Side-chain variants of a minibinder against an HTH asnC-type domain-containing protein

The starting design was a helical, 63-residue minibinder that could not be placed with confidence on its target, an HTH asnC-type domain-containing protein. All structures and binding effects described here were computed, not measured.

Target sequence: MITKQEQQLLSILRSNARASISDLARVLNLSRSTVQNRMTKLEQSGVIKGYAVQYGSEYQDNLVSSHVSIKVRQKLTAKTNAELRQVSEVSELYAISGEYDLIAIVQAESLEQLSHILDNIGNLEGVERTNSSVILETKFKR

Starting design: QSVMGQLRDGLQRGADVSSRRMGKLVRSYRSPEQQRQLLEVFMAIPRYRADAERRLRELEAAQ

This is the structural model for those sequences.
């Protein structure tokens, strides 16, 4: 059950996720320790799933990307999905039909980093083989 | 299946890459050696040759 004060805290964070503990305490008329404990409670309970950066289009254009088709060894599908979920450079993961089992969208800040991530994905215990296609240029996005 | 090999194959098959994107791909390598290698891949393709040669001269002048 979310209290009224917890709802107020969430409302402030929704508009400014970078609000400091001191700012929150002042606005809510609470001690800093109370705010910190409530933040921790909301995070641990999963009411706050996490925080994320929204990149501008210019920064996104500086990233390098690859599509990666992944064939997973039998009996290791759940483990492999969990491991791939932990790779922050994997921005999207799909189960697909056809020859391969998964397709991942990998984004990195450099071609060197992309190479390392592709190698790391290929070295996962549950990954039988991969087929990657580096995106040379984005022609359009709708 | 190396990333450099994939870049070479795609470009040789006629992938269309802007001059701005060429620069960003090259600079996305930290190593001047890898930057030079990618520029040499572009230089082998006539439509990119002049731009890639200019970028290689700039890279070499900075070392």
């Amino acid at each position: 059950m979310i209290t009224k004060q917890e709802q107020q805290l969430l409302s402030i964070l929704r508009s400014n996720a970078r609000a400091s503990i001191s700012d929150l305490a002042r606005v809510l008329n609470l001690s800093r320790s109370t705010v910190q404990n409530r933040m921790t409670k909301l995070e641990q309970s999963g009411v706050i799933k996490g925080y994320a950066v929204q990149y501008g289009s210019e920064y996104q254009d500086n990233l390098v990307s690859s599509h990666v088709s992944i064939k997973v060894r039998q009996k290791l599908t759940a483990k492999t999905n969990a491991e791939l979920r932990q790779v922050s450079e994997v921005s999207e993961l799909y189960a697909i039909s056809g020859e391969y089992d998964l397709i991942a969208i990998v984004q990195a800040e450099s071609l060197e980093q992309l190479s390392h991530i592709l190698d790391n994905i290929g070295n996962l215990e549950g990954v039988e083989r991969t087929n990657s296609s580096v995106i040379l240029e984005t022609k359009f996005k709708r | 299946q190396s990333v450099m090999g994939q870049l070479r194959d795609g470009l040789q098959r006629g992938a269309d890459v802007s001059s701005r994107r060429m620069g960003k791909l090259v600079r996305s390598y930290r190593s001047p050696e890898q930057q030079r290698q990618l520029l040499e891949v572009f230089m082998a393709i006539p439509r990119y040759r002049a731009d890639a040669e200019r970028r290689l001269r700039e890279l070499e002048a900075a070392q």

Each variant was made from, and compared with, the best design so far. Binder residues discussed below are numbered under 40, and target residues from 60 upward.

For the binder carrying L7I/S28A, predicted association was strongly favored over the starting design. A defined pose appeared, with Ile7 in the first helix against target Leu111 and Leu136. Ala28 in the second helix also met Leu111, and their backbones formed a hydrogen bond. Both side chains plausibly suited this nonpolar surface, but their contributions could not be separated. Both swaps were kept.

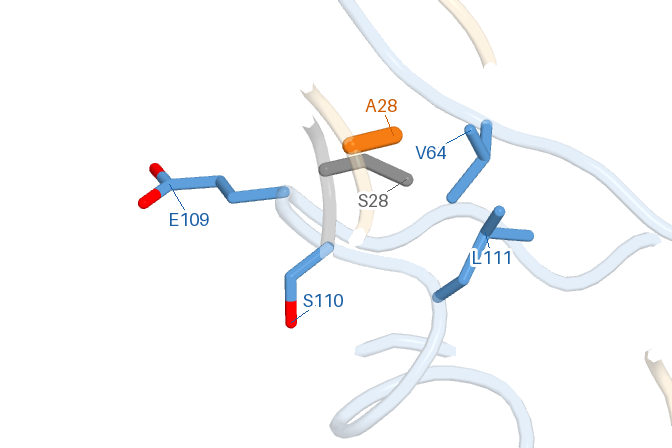
S28A beside target Val64, Glu109, Ser110 and Leu111, with the old side chain gray, the new one orange and target residues blue. Here and below, any dashes link polar atoms that lie close in one sampled model; some don't hold up in repeat predictions, and the text doesn't count them.

Edited by L11I/Y29M, the binder was expected to bind far less strongly. Leu11 had only grazed target Leu136, whereas Tyr29 had rested against Leu111 and Glu112, and the variant had no reliable pose. Losing the broad aromatic ring may have mattered, although neither swap was tested alone.

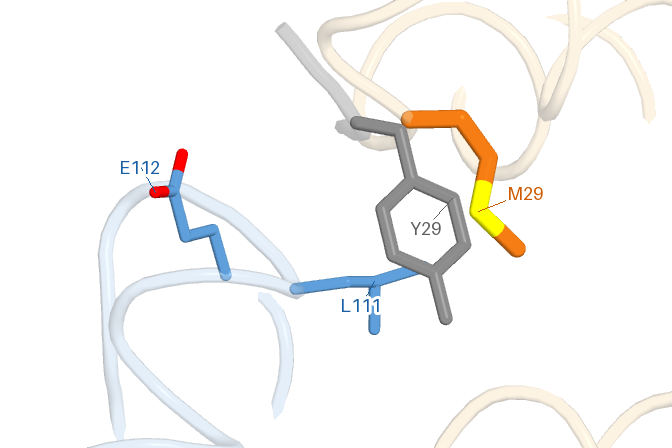
Y29M with target Leu111 and Glu112.

When V3F/R21N was modeled, the complex was destabilized. Phe3 kept the valine's contacts with target Ser115 and Val134 and added Leu111, Leu114 and Leu118. Asn21 exchanged the arginine's hydrogen bonds to the target backbone at Asp61, Leu63 and Leu136 for one to Glu137, while binder Lys24 took over the first two. Ile7 lost touch with target Leu111, suggesting that the bulky ring displaced existing packing.

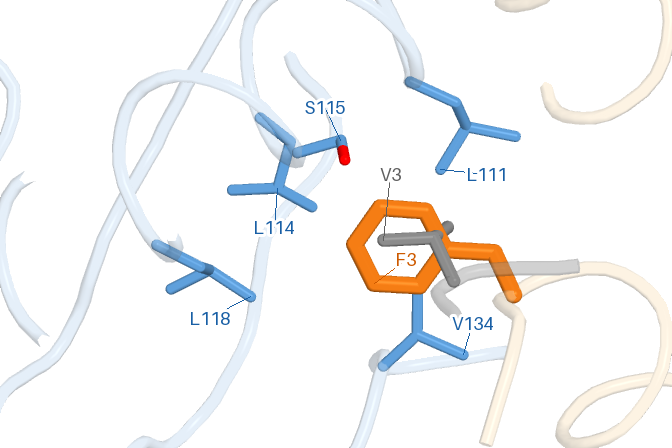
V3F among target Leu111, Leu114, Ser115, Leu118 and Val134.

Against the best design so far, R21L ranked lower for predicted binding. Leu21 still lay against target Glu137 but could not make the arginine's hydrogen bonds. Nearby, binder Asp16 let go of target Lys139, and Val17 of Leu136, so the cost may have come from disturbing that binder loop.

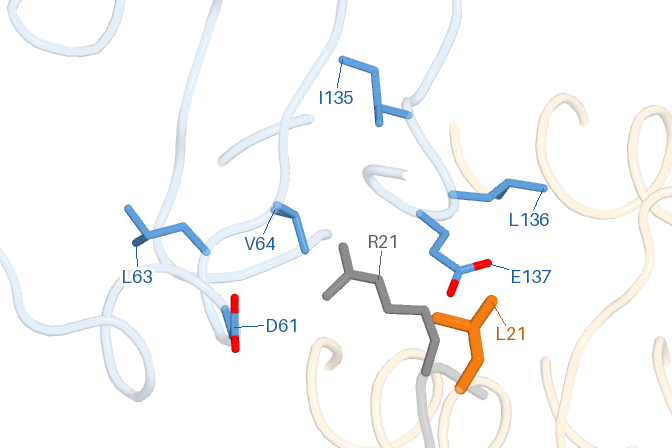
R21L with target Asp61, Leu63, Leu136 and Glu137.

The I7E/L11F variant was predicted to underperform the best design so far by a wide margin. Ile7 had sat between target Leu111 and Leu136, with Leu11 at the edge of that patch, and no dependable pose remained. Burying a carboxylate among leucines is costly and was a likely cause, though the larger Phe11 could have contributed.

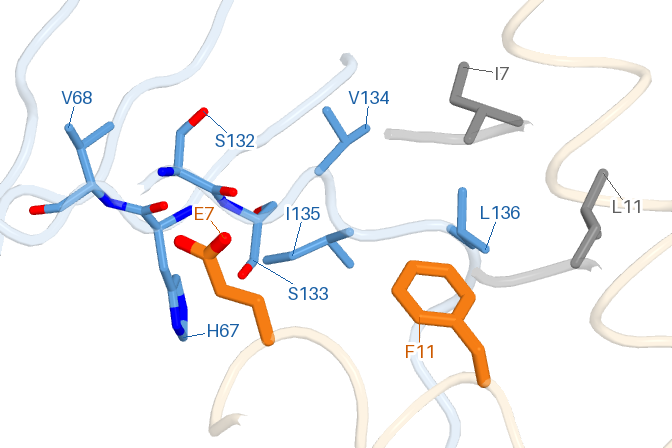
I7E/L11F laid onto the earlier pose, near target Ser132, Val134 and Leu136.

With L11P/D16E, computed association was heavily disfavored, and the binder's placement became uncertain. Asp16 had held target Lys139 through a salt bridge and a backbone hydrogen bond, which the longer glutamate might have strained. Proline, lacking an amide hydrogen, may also have distorted the first helix where Leu11 had brushed target Leu136.

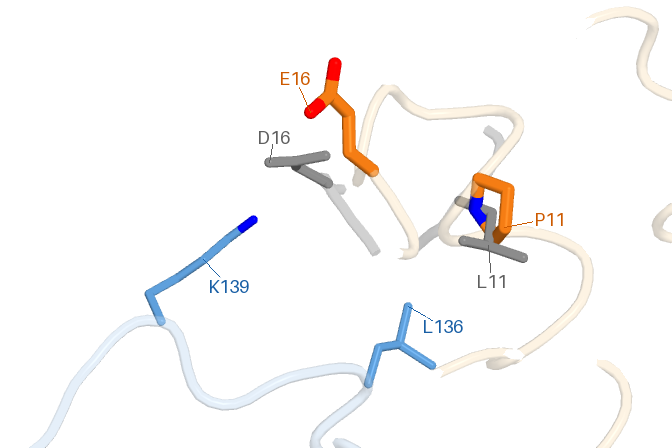
L11P/D16E with target Leu136 and Lys139.

After the R30N/Q34R swaps, the binder was predicted to bind more strongly. Asn30 gave up the arginine's salt bridge to target Glu109 and its contact with Ser110, but kept the backbone hydrogen bond to Glu112 and now packed against that residue. Position 34 only skimmed Glu112 before and after. A closer loop fit or attraction between Arg34 and the glutamate could account for the gain. Both swaps were carried forward.

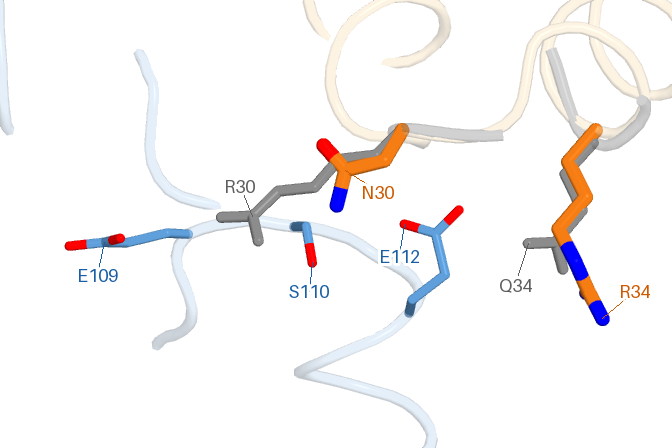
R30N/Q34R with target Glu109, Ser110 and Glu112.

Modeling Y29R left the complex greatly destabilized. Where the tyrosine had covered target Leu111 and Glu112, Arg29 formed a salt bridge with Glu109. The backbone hydrogen bonds from binder Ala28 to Leu111 and from Asn30 to Glu112 were lost too. The ring therefore appeared to hold this stretch in register, a role the new charge pair did not fill.

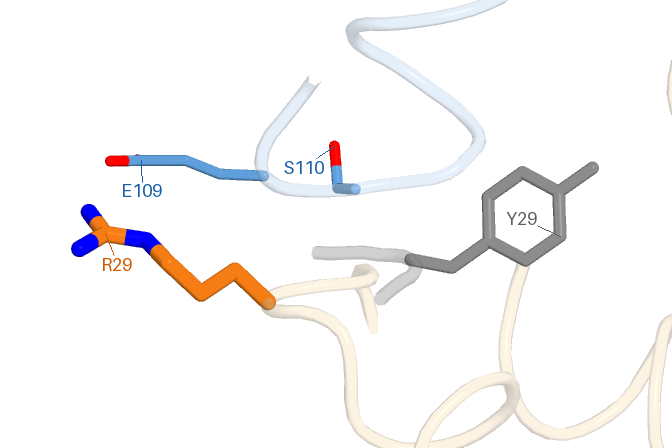
Y29R with target Glu109 and Ser110, the old binder laid onto the new pose.

Compared with the best design so far, G10W ranked lower for predicted binding. Tryptophan turned the glycine's marginal contact with target Leu136 into fuller packing, but binder Ile7 lost Leu111 and Asp16 lost its bonds to Lys139. Making room for the indole seemed to cost more than its own contact returned.

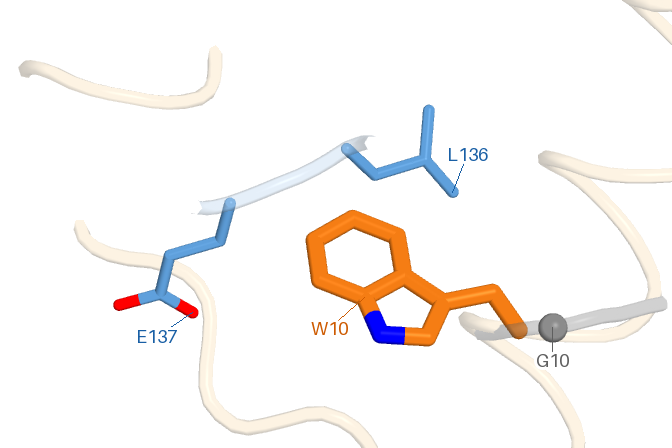
G10W with target Leu136 and Glu137.

On assessment, R21K/K24R was predicted to underperform the best design so far. Lys21 lay against target Leu136 and Glu137 without the arginine's hydrogen bonds to the Asp61 and Leu136 backbone. Arg24 dropped the lysine's contact with target Asp61 and concentrated on Asn62. Both swaps preserved charge, which pointed to side-chain geometry at one or both positions.

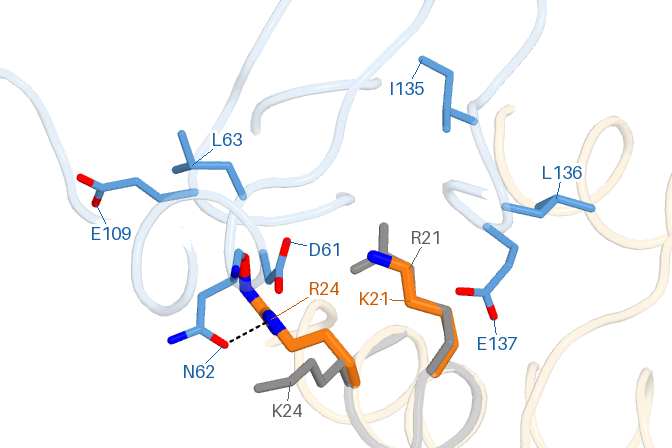
R21K/K24R with target Asp61, Asn62, Leu136 and Glu137.

For the binder carrying Q6L, modeled association was favored over the best design so far. Gln6 had hydrogen-bonded to target Ser132 and the Val134 backbone. Leu6 instead packed against both of these strand residues, while binder Val3 shifted from Val134 to Leu111 and Leu114. Nonpolar burial here was apparently worth more than hydrogen bonds that compete with water. The swap was retained.

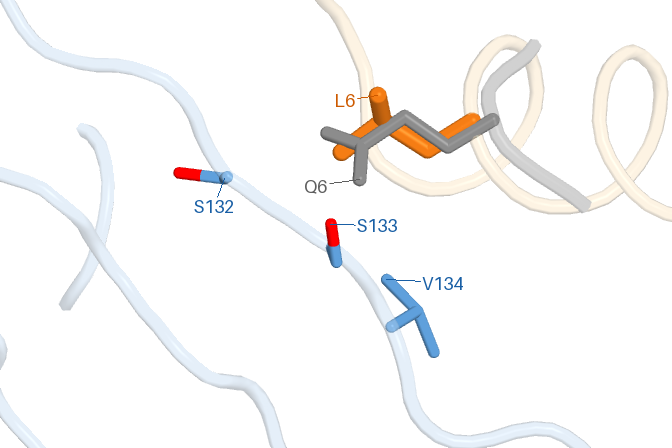
Q6L with target Ser132, Ser133 and Val134.

Edited by I7T/S18F, the binder was expected to bind much more weakly, and no trustworthy pose was found. Ile7 had contacted target Leu111, Val134 and Leu136, a patch probably ill suited to the smaller, polar threonine. Ser18 had bonded to target Glu137 through its backbone and its hydroxyl, a group phenylalanine lacks. Either swap could have been responsible.

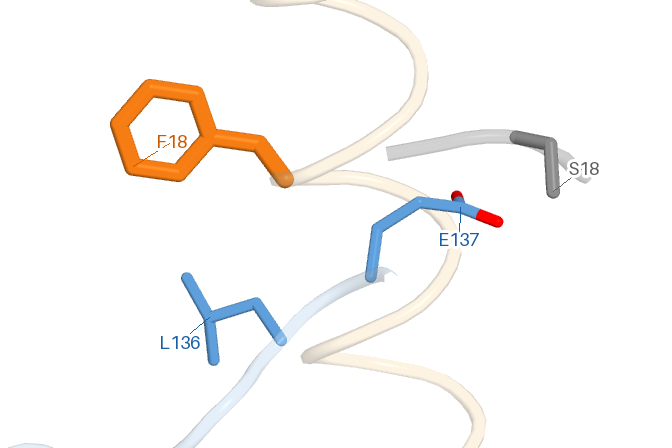
S18F laid onto the earlier pose, with target Leu136 and Glu137.

When S31A was modeled, the stability of the complex was essentially unaffected. Serine and alanine made the same backbone hydrogen bond to target Glu112, so the hydroxyl seemed dispensable. Ser31 stayed in the design.

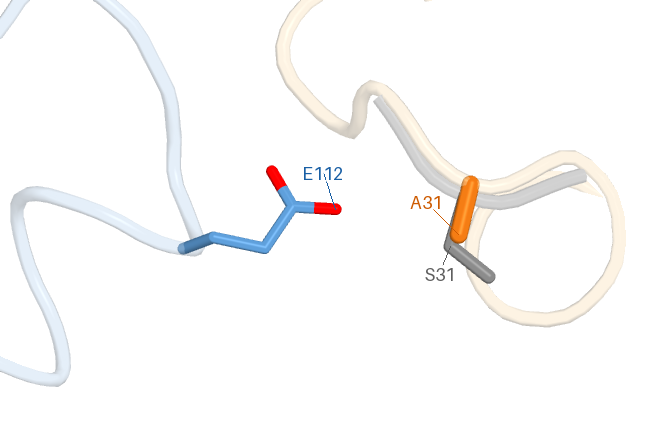
S31A with target Glu112.

Set against the best design so far, V3L ranked lower for computed binding. Leu3 kept the valine's contacts with target Leu111, Leu114 and Ser115 and also reached Val134, but binder Val17 came away from Leu136. As in the variant containing Phe3, a larger residue touched more of the target while packing was lost elsewhere, hinting at limited room.

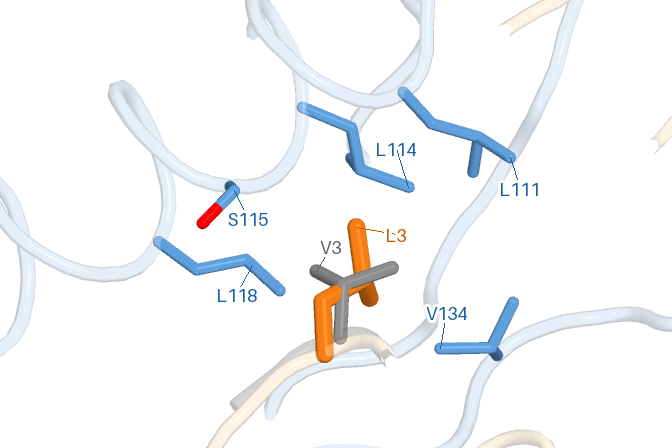
V3L among target Leu111, Leu114, Ser115, Leu118 and Val134.

The L6S/L25M variant was predicted to fall far short of the best design so far. Ser6 replaced the leucine's packing on target Ser132 and Val134 with a hydrogen bond to the Ser132 backbone. Met25 met target Leu136 more fully than Leu25 had, but binder Val17 lost that residue and Lys24 lost Asp61. The result fit a nonpolar preference at position 6, though the methionine may have shared the blame.

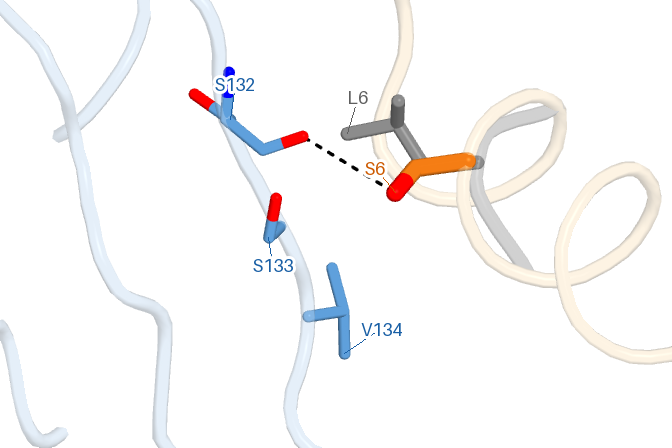
L6S with target Ser132, Ser133 and Val134.

With R21A, predicted association was favored over the best design so far. Ala21 still touched target Glu137, without the arginine's hydrogen bonds to the Asp61 and Leu136 backbone. Binder Lys24 now bonded to the target backbone at Asp61 and Leu63 and lay against Asn62, while Arg20 lost a salt bridge to Asp61 and Leu11 lost Leu136. A small, helix-favoring residue may have let the helix settle as asparagine, leucine and lysine had not. Similar Lys24 contacts had arisen with V3F/R21N, however, so they did not guarantee a gain. The swap was kept.

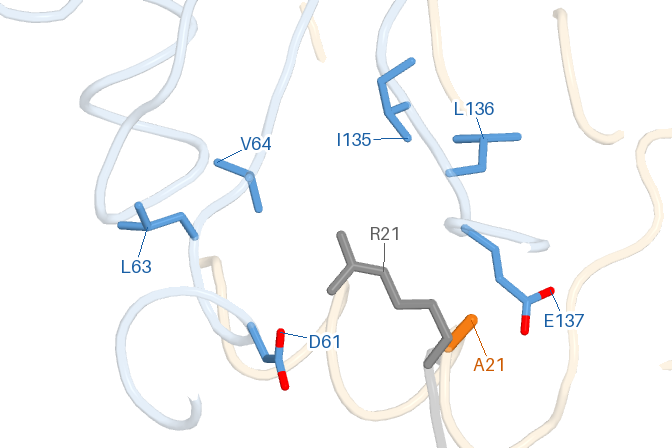
R21A with target Asp61, Leu63, Leu136 and Glu137.

After the L25P swap, the binder was expected to bind far less strongly. Leu25 had rested on target Leu136, and the variant could not be positioned reliably. Proline probably both removed that packing and disrupted the second helix, which carried Lys24 and Ala28.

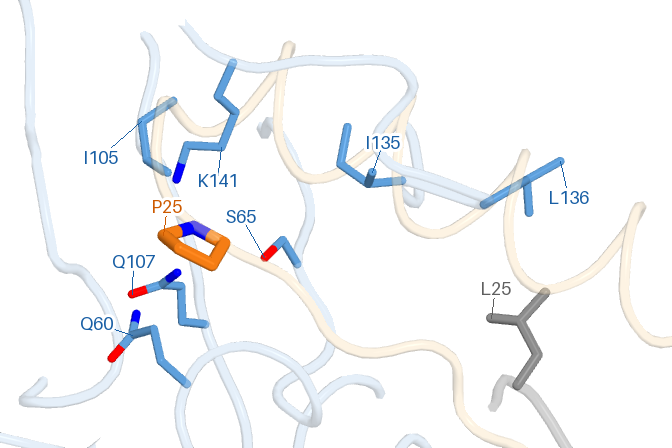
L25P laid onto the earlier pose, near target Ser65, Ile135 and Leu136.

The best design overall carried Q6L/L7I/R21A/S28A/R30N/Q34R. It ranked far above the starting design for predicted binding, and its interface was modeled with confidence.

Final design: QSVMGLIRDGLQRGADVSSRAMGKLVRAYNSPERQRQLLEVFMAIPRYRADAERRLRELEAAQ

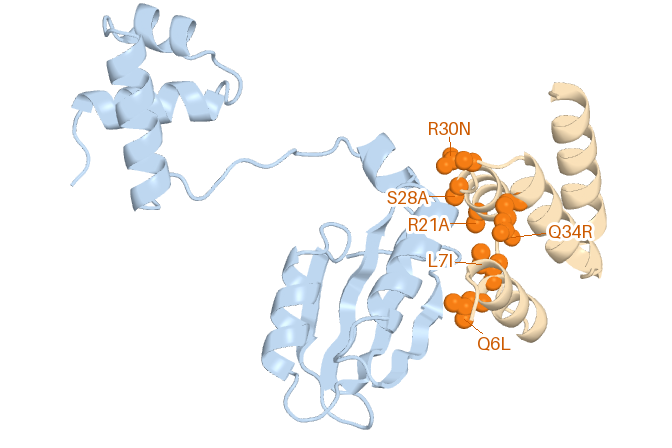
The whole final complex, with the target pale blue, the binder pale orange and side chains that differ from the start as orange spheres.

Taken together, the predictions favored moderately sized aliphatic residues on the binder's first helix, with Val3, Leu6 and Ile7 covering target Leu111, Leu114, Val134 and Leu136. Binder Val17 and Leu25 completed the packing around Leu136. Short polar side chains suited the adjoining target loop, where binder Asp16 paired with Lys139 and Ser18 with Glu137. On the second helix, the favored arrangement was alanine at 21 and 28, with Lys24 reaching the target backbone at Asp61 and Leu63. An aromatic Tyr29 lay over target Leu111 and Glu112, flanked by backbone hydrogen bonds from binder positions 28, 30 and 31.

The predictions disfavored added bulk at binder positions 3 and 10, arginine at 29 and proline in the interface helices. Paired swaps also argued, less directly, against polar or charged residues at 7. An extra contact or salt bridge was a poor guide to predicted binding when it came at the expense of neighboring packing.